User: The target is the ribonuclease P protein component from Planctomycetaceae.

Target sequence: MLDHSSMKTKSANSSTENSTGESQRFTRAQRLRSGRDFERVYARKLRAGNEHLLIFADRSPTQTTRIGLSVSRKNGNSVIRHRIRRLLKEAFRLAQHDIPEGIDMILIPRPGSNSTVLDYQKALVSLSRKLTRRIASD

Starting nanobody, numbered sequentially rather than by an antibody scheme: QVQLQESGGGLVQPGGSLRLSCAASGSISSDYVAGWYRQAPGKQREPVAISTPDGRTFYAEPVKGRFTISRDNAQNKVYLQMNSLKPEDTAVYYCWLVDFDSLKDSWGQGTQVTVSS

Backbone model:
Amino acid sequence: MLDHSSMKTKSANSSTENSTGESQRFTRAQRLRSGRDFERVYARKLRAGNEHLLIFADRSPTQTTRIGLSVSRKNGNSVIRHRIRRLLKEAFRLAQHDIPEGIDMILIPRPGSNSTVLDYQKALVSLSRKLTRRIASD
Amino acid sequence: QVQLQESGGGLVQPGGSLRLSCAASGSISSDYVAGWYRQAPGKQREPVAISTPDGRTFYAEPVKGRFTISRDNAQNKVYLQMNSLKPEDTAVYYCWLVDFDSLKDSWGQGTQVTVSS
């Protein structure tokens, strides 16, 4: 039987690679999920922000950069917050090969910024590089 | 600039309870991360509990199930309910806050908690 899931994967996944053939998937391994990890990252008290995004960061225990999301109620109702979470995940998926490896990040979107996916992409790249330099220099 | 003032520390018997309070004043938004740290004699200051504006809370392993962090955004107060206290909980407890607009750390002066017979 022709598997439309397999064909959909091949057809859809042709758009999930950048021009260099790199995967742009957002996988489970790239998620910061445990309460222990969130506590560790917040407790490092290493952060940077701009008008779109505030990021708390720590060195990842793996080589994979991971993100967690913290979208406060000040961003809006549950529908709006879910949309913002989707935009942040998409921004990370698209920008991930310009983001340094080995960093854990908690992403905190600024309320009322009306940020686009591109705004979040640029913020992710800029802030993650700044935070990685701070981790390296201690 | 945010100022923090802790209260509620004291001497308590093992198994007892205390409620710490942290009053935040000054220029503060409702978007902040806040928490409690503690420092026992001869030890490094360590995180105890963290509360985020999205409503999530995070706890250090030794205090899970015994301590509860909460916040009252209308009064700009952060609380730590400490139950089933043990001698190893003896420490100076510090309130900590990062306001998301200024990104500056604020620390309280600390309040002593002593758990002993």
């Amino acid at each position: 039987m022709l598997d439309h899931s397999s064909m959909k994967t091949k057809s859809a996944n042709s758009s999930t690679e950048n021009s260099t053939g790199e995967s742009q998937r957002f996988t489970r391994a790239q998620r910061l999920r445990s309460g222990r990890d969130f506590e560790r990252v917040y407790a490092r008290k290493l952060r940077a922000g701009n008008e779109h995004l505030l990021i708390f960061a720590d060195r990842s225990p793996t080589q994979t950069t991971r993100i967690g999301l913290s979208v406060s109620r000040k961003n809006g109702n549950s529908v709006i917050r879910h949309r913002i979470r989707r935009l942040l995940k998409e921004a990370f998926r698209l920008a991930q090969h310009d983001i340094p490896e080995g960093i854990d990040m908690i992403l905190i979107p600024r309320p009322g910024s009306n940020s686009t996916v591109l705004d979040y992409q640029k913020a992710l790249v800029s802030l993650s590089r700044k935070l990685t330099r701070r981790i390296a220099s201690d | 600039q945010v100022q923090l003032q802790e209260s509620g520390g004291g001497l308590v018997q093992p198994g007892g309870s205390l409620r710490l309070s942290c009053a935040a004043s000054g220029s503060i938004s409702s978007d902040y991360v806040a928490g409690w740290y503690r420092q026992a004699p001869g030890k490094q200051r360590e995180p105890v509990a963290i509360s985020t504006p999205d409503g999530r809370t995070f706890y250090a392993e030794p205090v899970k199930g015994r301590f509860t962090i909460s916040r009252d955004n209308a009064q700009n107060k952060v609380y730590l309910q400490m139950n089933s206290l043990k001698p190893e909980d003896t420490a100076v407890y510090y309130c900590w806050l990062v306001d998301f607009d200024s990104l500056k750390d604020s620390w309280g002066q600390g309040t002593q908690v002593t758990v002993s017979s």

All structures and binding effects discussed here are computed, not measured. What happens with p.Ile50Trp in the binder's CDR2 and p.Val98Arg in CDR3?

Expert: The pair brings a large predicted loss. In the starting binder, Ile50 rests against target Tyr42, and Val98 against target Arg47 and Phe56. The variant cannot be placed reliably. Tryptophan may crowd Tyr42 and arginine may repel Arg47, but their effects cannot be separated.

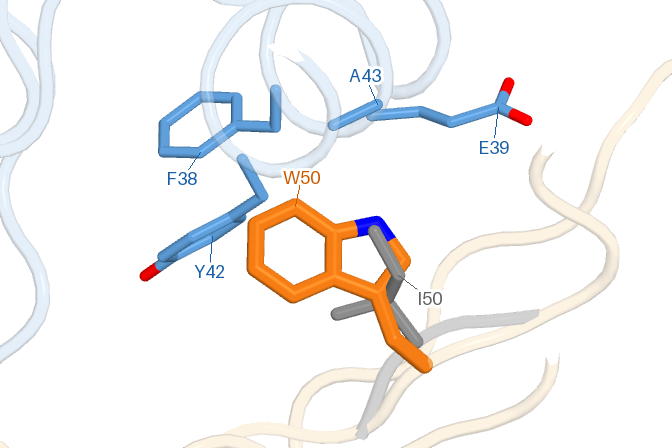
Binder p.Ile50Trp overlaid on the earlier pose near target Phe38 and Tyr42, with the old side chain gray, the new orange and target residues blue. In every panel, a dashed line is a polar contact in that particular model; the description keeps to bonds found in a majority of the models.

User: What about p.Leu103Glu in CDR3?

Expert: It gives a predicted loss. Binder Leu103 touches target Leu54 and makes a backbone hydrogen bond to Arg47. Glutamate keeps both and adds a salt bridge with target Arg110, which perhaps fails to repay the cost of putting a charge beside nonpolar Leu54.

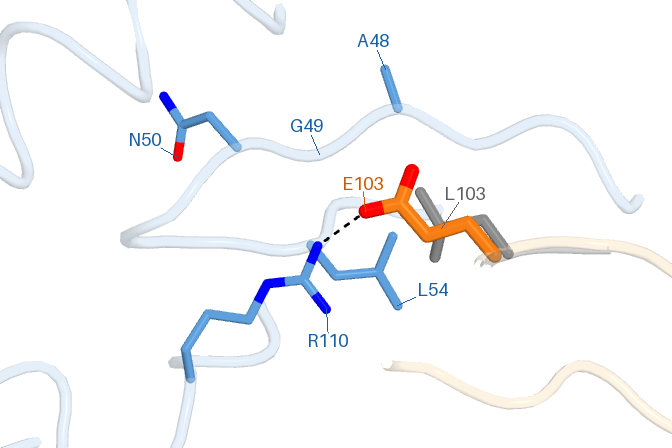
Binder p.Leu103Glu with target Gly49, Leu54 and Arg110.

User: And p.Val33Thr in CDR1 with p.Thr52Glu in CDR2?

Expert: A large loss is predicted. Both original residues lean on target Tyr42, and Val33 also meets target Phe56. Added polarity and charge may suit this aromatic patch poorly, though no dependable pose shows how.

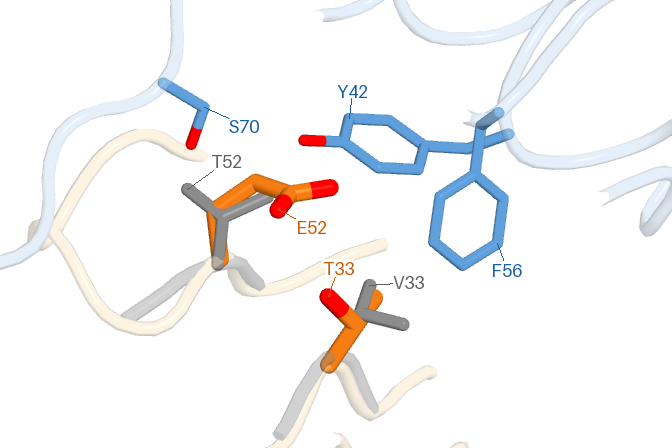
Binder p.Val33Thr and p.Thr52Glu overlaid on the earlier pose, with target Tyr42, Phe56 and Ser70.

User: How does p.Pro53Leu in CDR2 fare?

Expert: The predicted loss is large. Binder Pro53 lies against target Ser72, while the leucine variant has no convincing placement. Proline's compact ring may hold the loop in a shape that a longer, more flexible residue cannot.

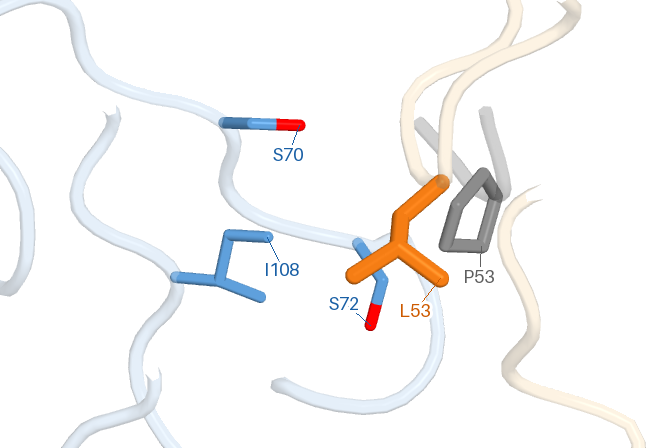
Binder p.Pro53Leu with target Ser70, Ser72 and Ile108.

User: What does p.Val33Ile do?

Expert: Predicted binding is essentially unchanged, so the starting design remains the current lead. Isoleucine keeps the contact with target Tyr42, but neither it nor binder Val98 now touches target Phe56. A slightly larger nonpolar side chain seems tolerated without being useful.

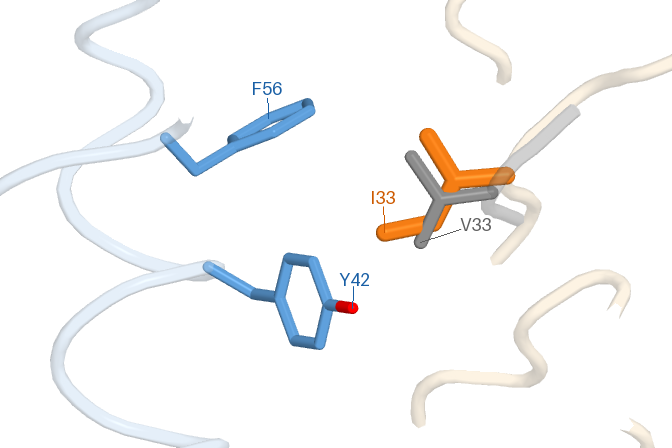
Binder p.Val33Ile with target Tyr42 and Phe56.

User: And p.Asp54Gln in CDR2?

Expert: This causes a large predicted loss. Binder Asp54 sits against target Ser70 and hydrogen-bonds to it; with glutamine, the binding arrangement is uncertain. Aspartate's shorter reach may matter, as may its negative charge on a target rich in basic residues.

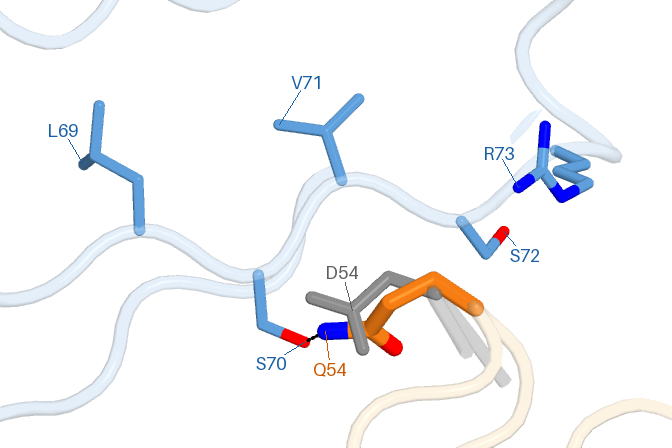
Binder p.Asp54Gln with target Ser70, Ser72 and Arg73.

User: What comes of p.Arg56Gln in CDR2 plus p.Phe100Asp in CDR3?

Expert: Together they produce a large predicted loss. Binder Arg56 touches target Phe38 and hydrogen-bonds to the Leu69 backbone. Binder Phe100 covers target Leu54 and Ile108, with a backbone hydrogen bond to Arg110. No trustworthy pose emerges. Glutamine may fall short, or aspartate may be costly on a hydrophobic patch.

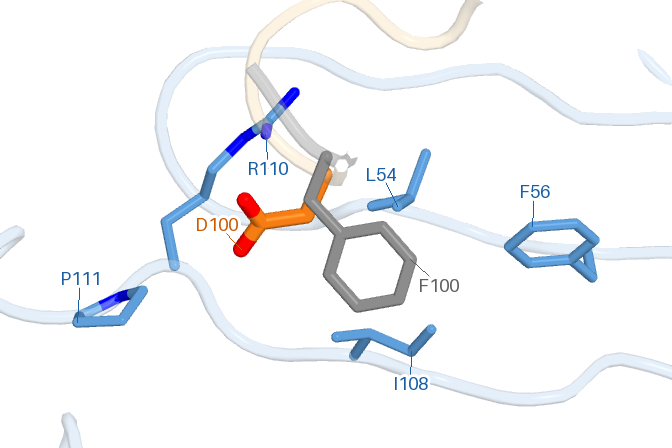
Binder p.Phe100Asp with target Leu54, Ile108 and Arg110.

User: What about p.Pro53Lys?

Expert: Like leucine, lysine leads to a large predicted loss. The modelling cannot say what replaces proline's contact with target Ser72. Since both a nonpolar and a charged replacement do badly, size or loop shape is the likelier issue.

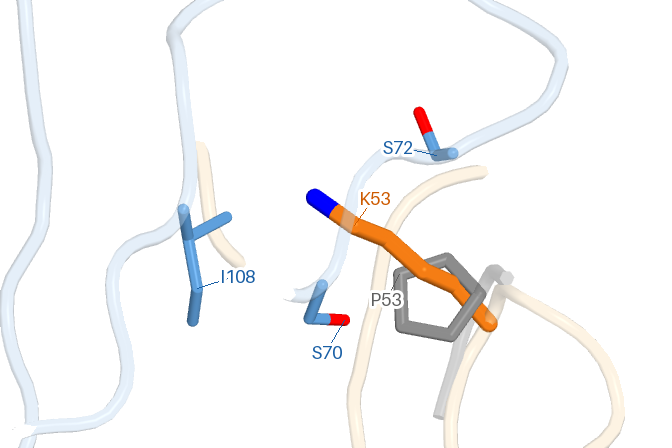
Binder p.Pro53Lys with target Ser70, Ser72 and Ile108.

User: And p.Asp31Val in CDR1 with p.Asp54Lys?

Expert: The result is a large predicted loss. Binder Asp31 hydrogen-bonds to target Ser72 and touches Lys74, while binder Asp54 bonds to target Ser70. The variant's contacts are unresolved, but removing two negative charges and adding a positive one plausibly disfavors this basic surface.

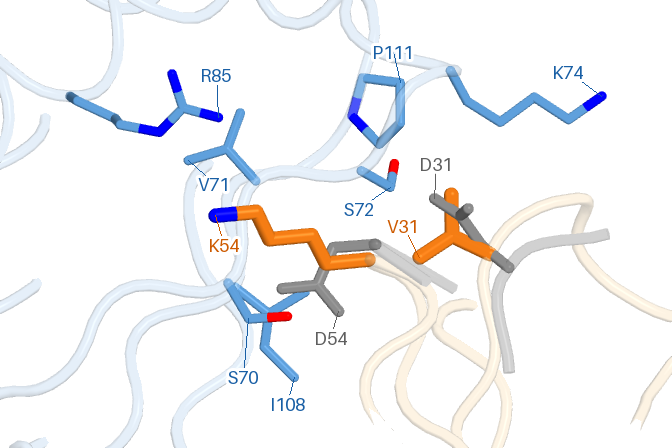
Binder p.Asp31Val and p.Asp54Lys with target Ser70, Ser72 and Lys74.

User: How does p.Asp105Ser in CDR3 compare?

Expert: It shows a predicted loss. The salt bridge with target Arg47 disappears, and serine only grazes Lys45. Other contacts shift too: binder Asp101 gains a salt bridge with target Lys74, while binder Phe58 loses target Glu39 and Tyr42. The original charge pair may help seat the whole binder.

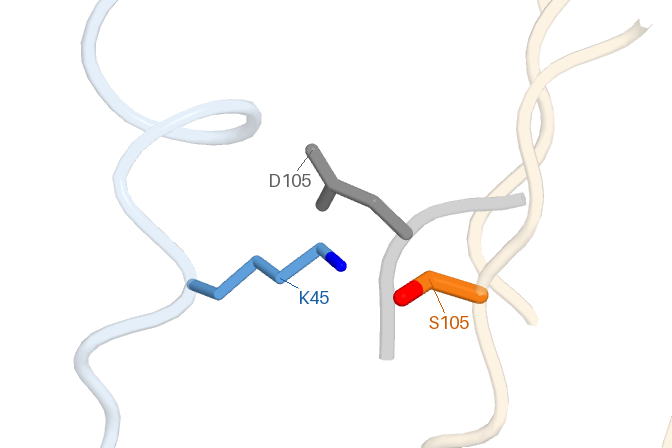
Binder p.Asp105Ser near target Lys45, with the old binder overlaid on the new pose.

User: What about p.Asp54His with p.Asp105Glu?

Expert: A large predicted loss follows. Without a reliable pose, the fate of the bonds to target Ser70 and Arg47 is unknown. Glutamate preserves the charge at 105, and replacing binder Asp54 alone is already costly, so histidine is the likelier but unproven cause.

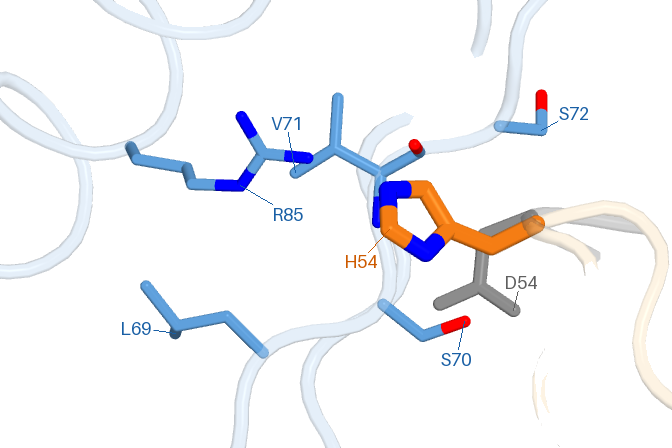
Binder p.Asp54His with target Ser70, Ser72 and Arg85.

User: And p.Phe58His in CDR2?

Expert: The prediction is a loss. Binder Phe58 lies along a target helix, touching Gly35, Phe38, Glu39 and Tyr42. Histidine gives up Gly35, and binder Arg56 parts from target Phe38. The smaller, more polar ring probably covers the helix less well.

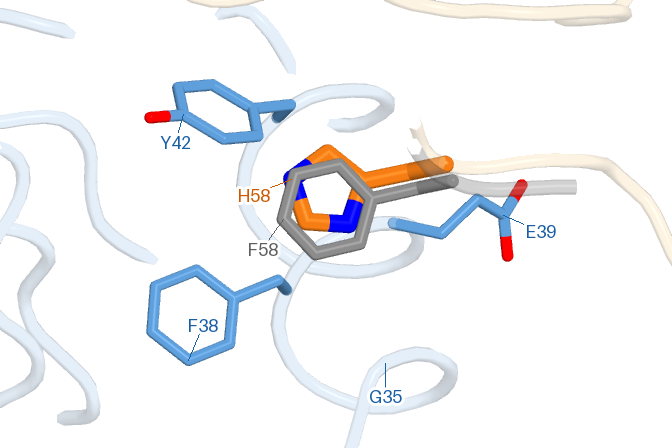
Binder p.Phe58His with target Gly35, Phe38, Glu39 and Tyr42.

User: What does p.Phe100Val do?

Expert: It yields a predicted gain and becomes the current lead. Valine still meets target Leu54 and Ile108, while the backbone hydrogen bond to Arg110 passes to binder Asp101. Binder Tyr37 and Ile50 newly touch target Lys45 and Ala43, respectively. A smaller hydrophobic residue may let the surrounding surfaces settle closer.

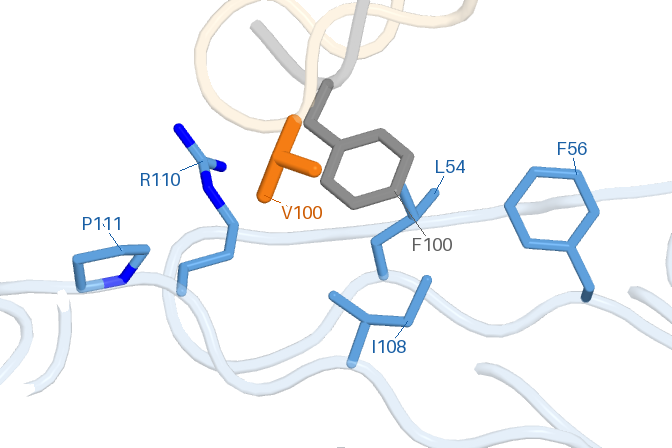
Binder p.Phe100Val with target Leu54, Ile108 and Arg110.

User: What about p.Ser30Asp in CDR1 with p.Thr52Ala?

Expert: A further gain is predicted, and both mutations join p.Phe100Val in the current lead. Binder Ser30 only brushes target Lys74, and Asp30 has no lasting contact. Ala52 keeps threonine's contact with target Tyr42.

Binder Tyr37 gains a hydrogen bond to the target Ala43 backbone, and binder Asp54 now bonds to target Ser70 through its own backbone. Meanwhile, binder Ile50 leaves Ala43 and Leu103 loses its bond to target Arg47. Alanine may fit more easily, or aspartate may add long-range attraction, but neither mutation is tested alone.

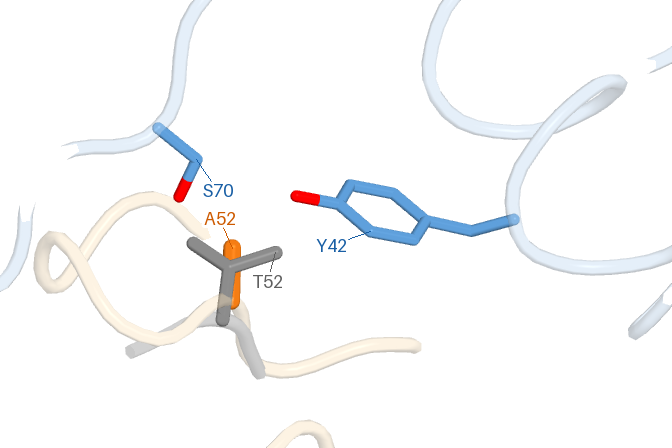
Binder p.Thr52Ala with target Tyr42 and Ser70.

User: And p.Ser102Ala in CDR3?

Expert: Against the current lead, this is a predicted loss. Serine scarcely reaches target Arg110, alanine makes no consistent contact, and binder Asp31 stops touching target Lys74. These small changes do not clearly explain the outcome.

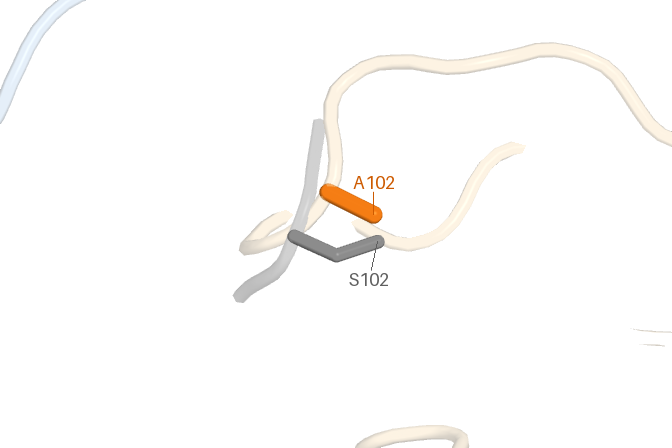
Binder p.Ser102Ala, with no target residue near enough to draw.

User: How does p.Asp31Gln fare alongside p.Pro53Leu?

Expert: The variant suffers a large predicted loss. Gln31 retains target Ser72 and Lys74 but loses Pro111, which Asp31 touches in the current lead. Leu53 meets target Ile108, as Pro53 now does. Binder Val100 loses Ile108, and Asp101 loses a salt bridge with target Lys74, although binder Asp30 gains one and some hydrogen bonds rearrange. The outcome fits that of p.Pro53Leu alone, but glutamine may contribute.

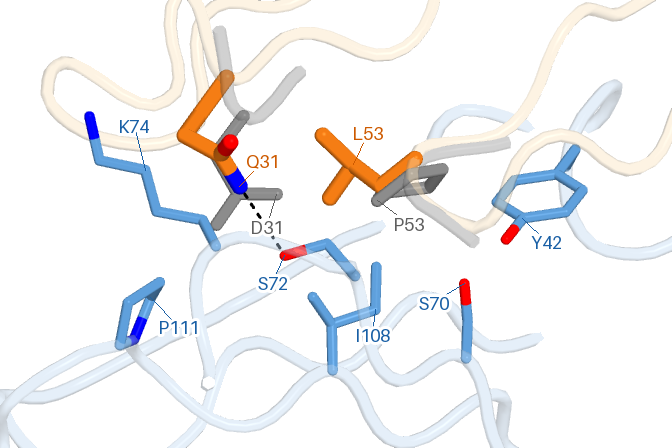
Binder p.Asp31Gln and p.Pro53Leu with target Ser72, Lys74, Ile108 and Pro111.

User: Which design is best overall?

Expert: The one carrying p.Ser30Asp, p.Thr52Ala and p.Phe100Val, with a large predicted gain over the start and a confidently modelled interface.

Its sequence: QVQLQESGGGLVQPGGSLRLSCAASGSISDDYVAGWYRQAPGKQREPVAISAPDGRTFYAEPVKGRFTISRDNAQNKVYLQMNSLKPEDTAVYYCWLVDVDSLKDSWGQGTQVTVSS

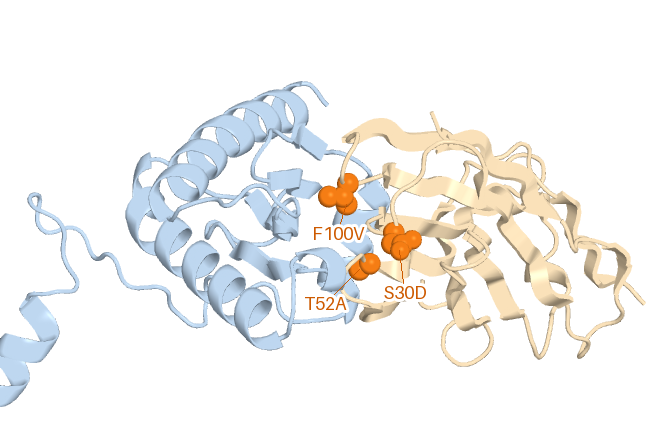
The whole final complex, with the target pale blue, the binder pale orange and the mutated side chains as orange spheres.

User: What does this target want from a binder?

Expert: The predictions favor nonpolar coverage without excess bulk. Binder Val33, Ile50, Ala52 and Phe58 gather around target Tyr42, with phenylalanine preferred to histidine at 58. Binder Trp96 and Val98 cover target Phe56, while Val100 and Leu103 cover target Leu54, with valine preferred to phenylalanine at 100. Framework residues Tyr37, Pro47 and Trp107 extend the interface over target Ala43 and Lys45.

Around these patches, the predictions favor binder aspartates: Asp31 at target Ser72, Asp54 at Ser70, Asp101 at Lys74 and Asp105 at Arg47. They also favor keeping binder Pro53 and Ser102, and the best design retains Arg56 reaching the target Leu69 backbone.

They argue against replacing binder Pro53 or Asp54, removing the charge at 105, or putting charges on the hydrophobic patches, even where a new salt bridge forms.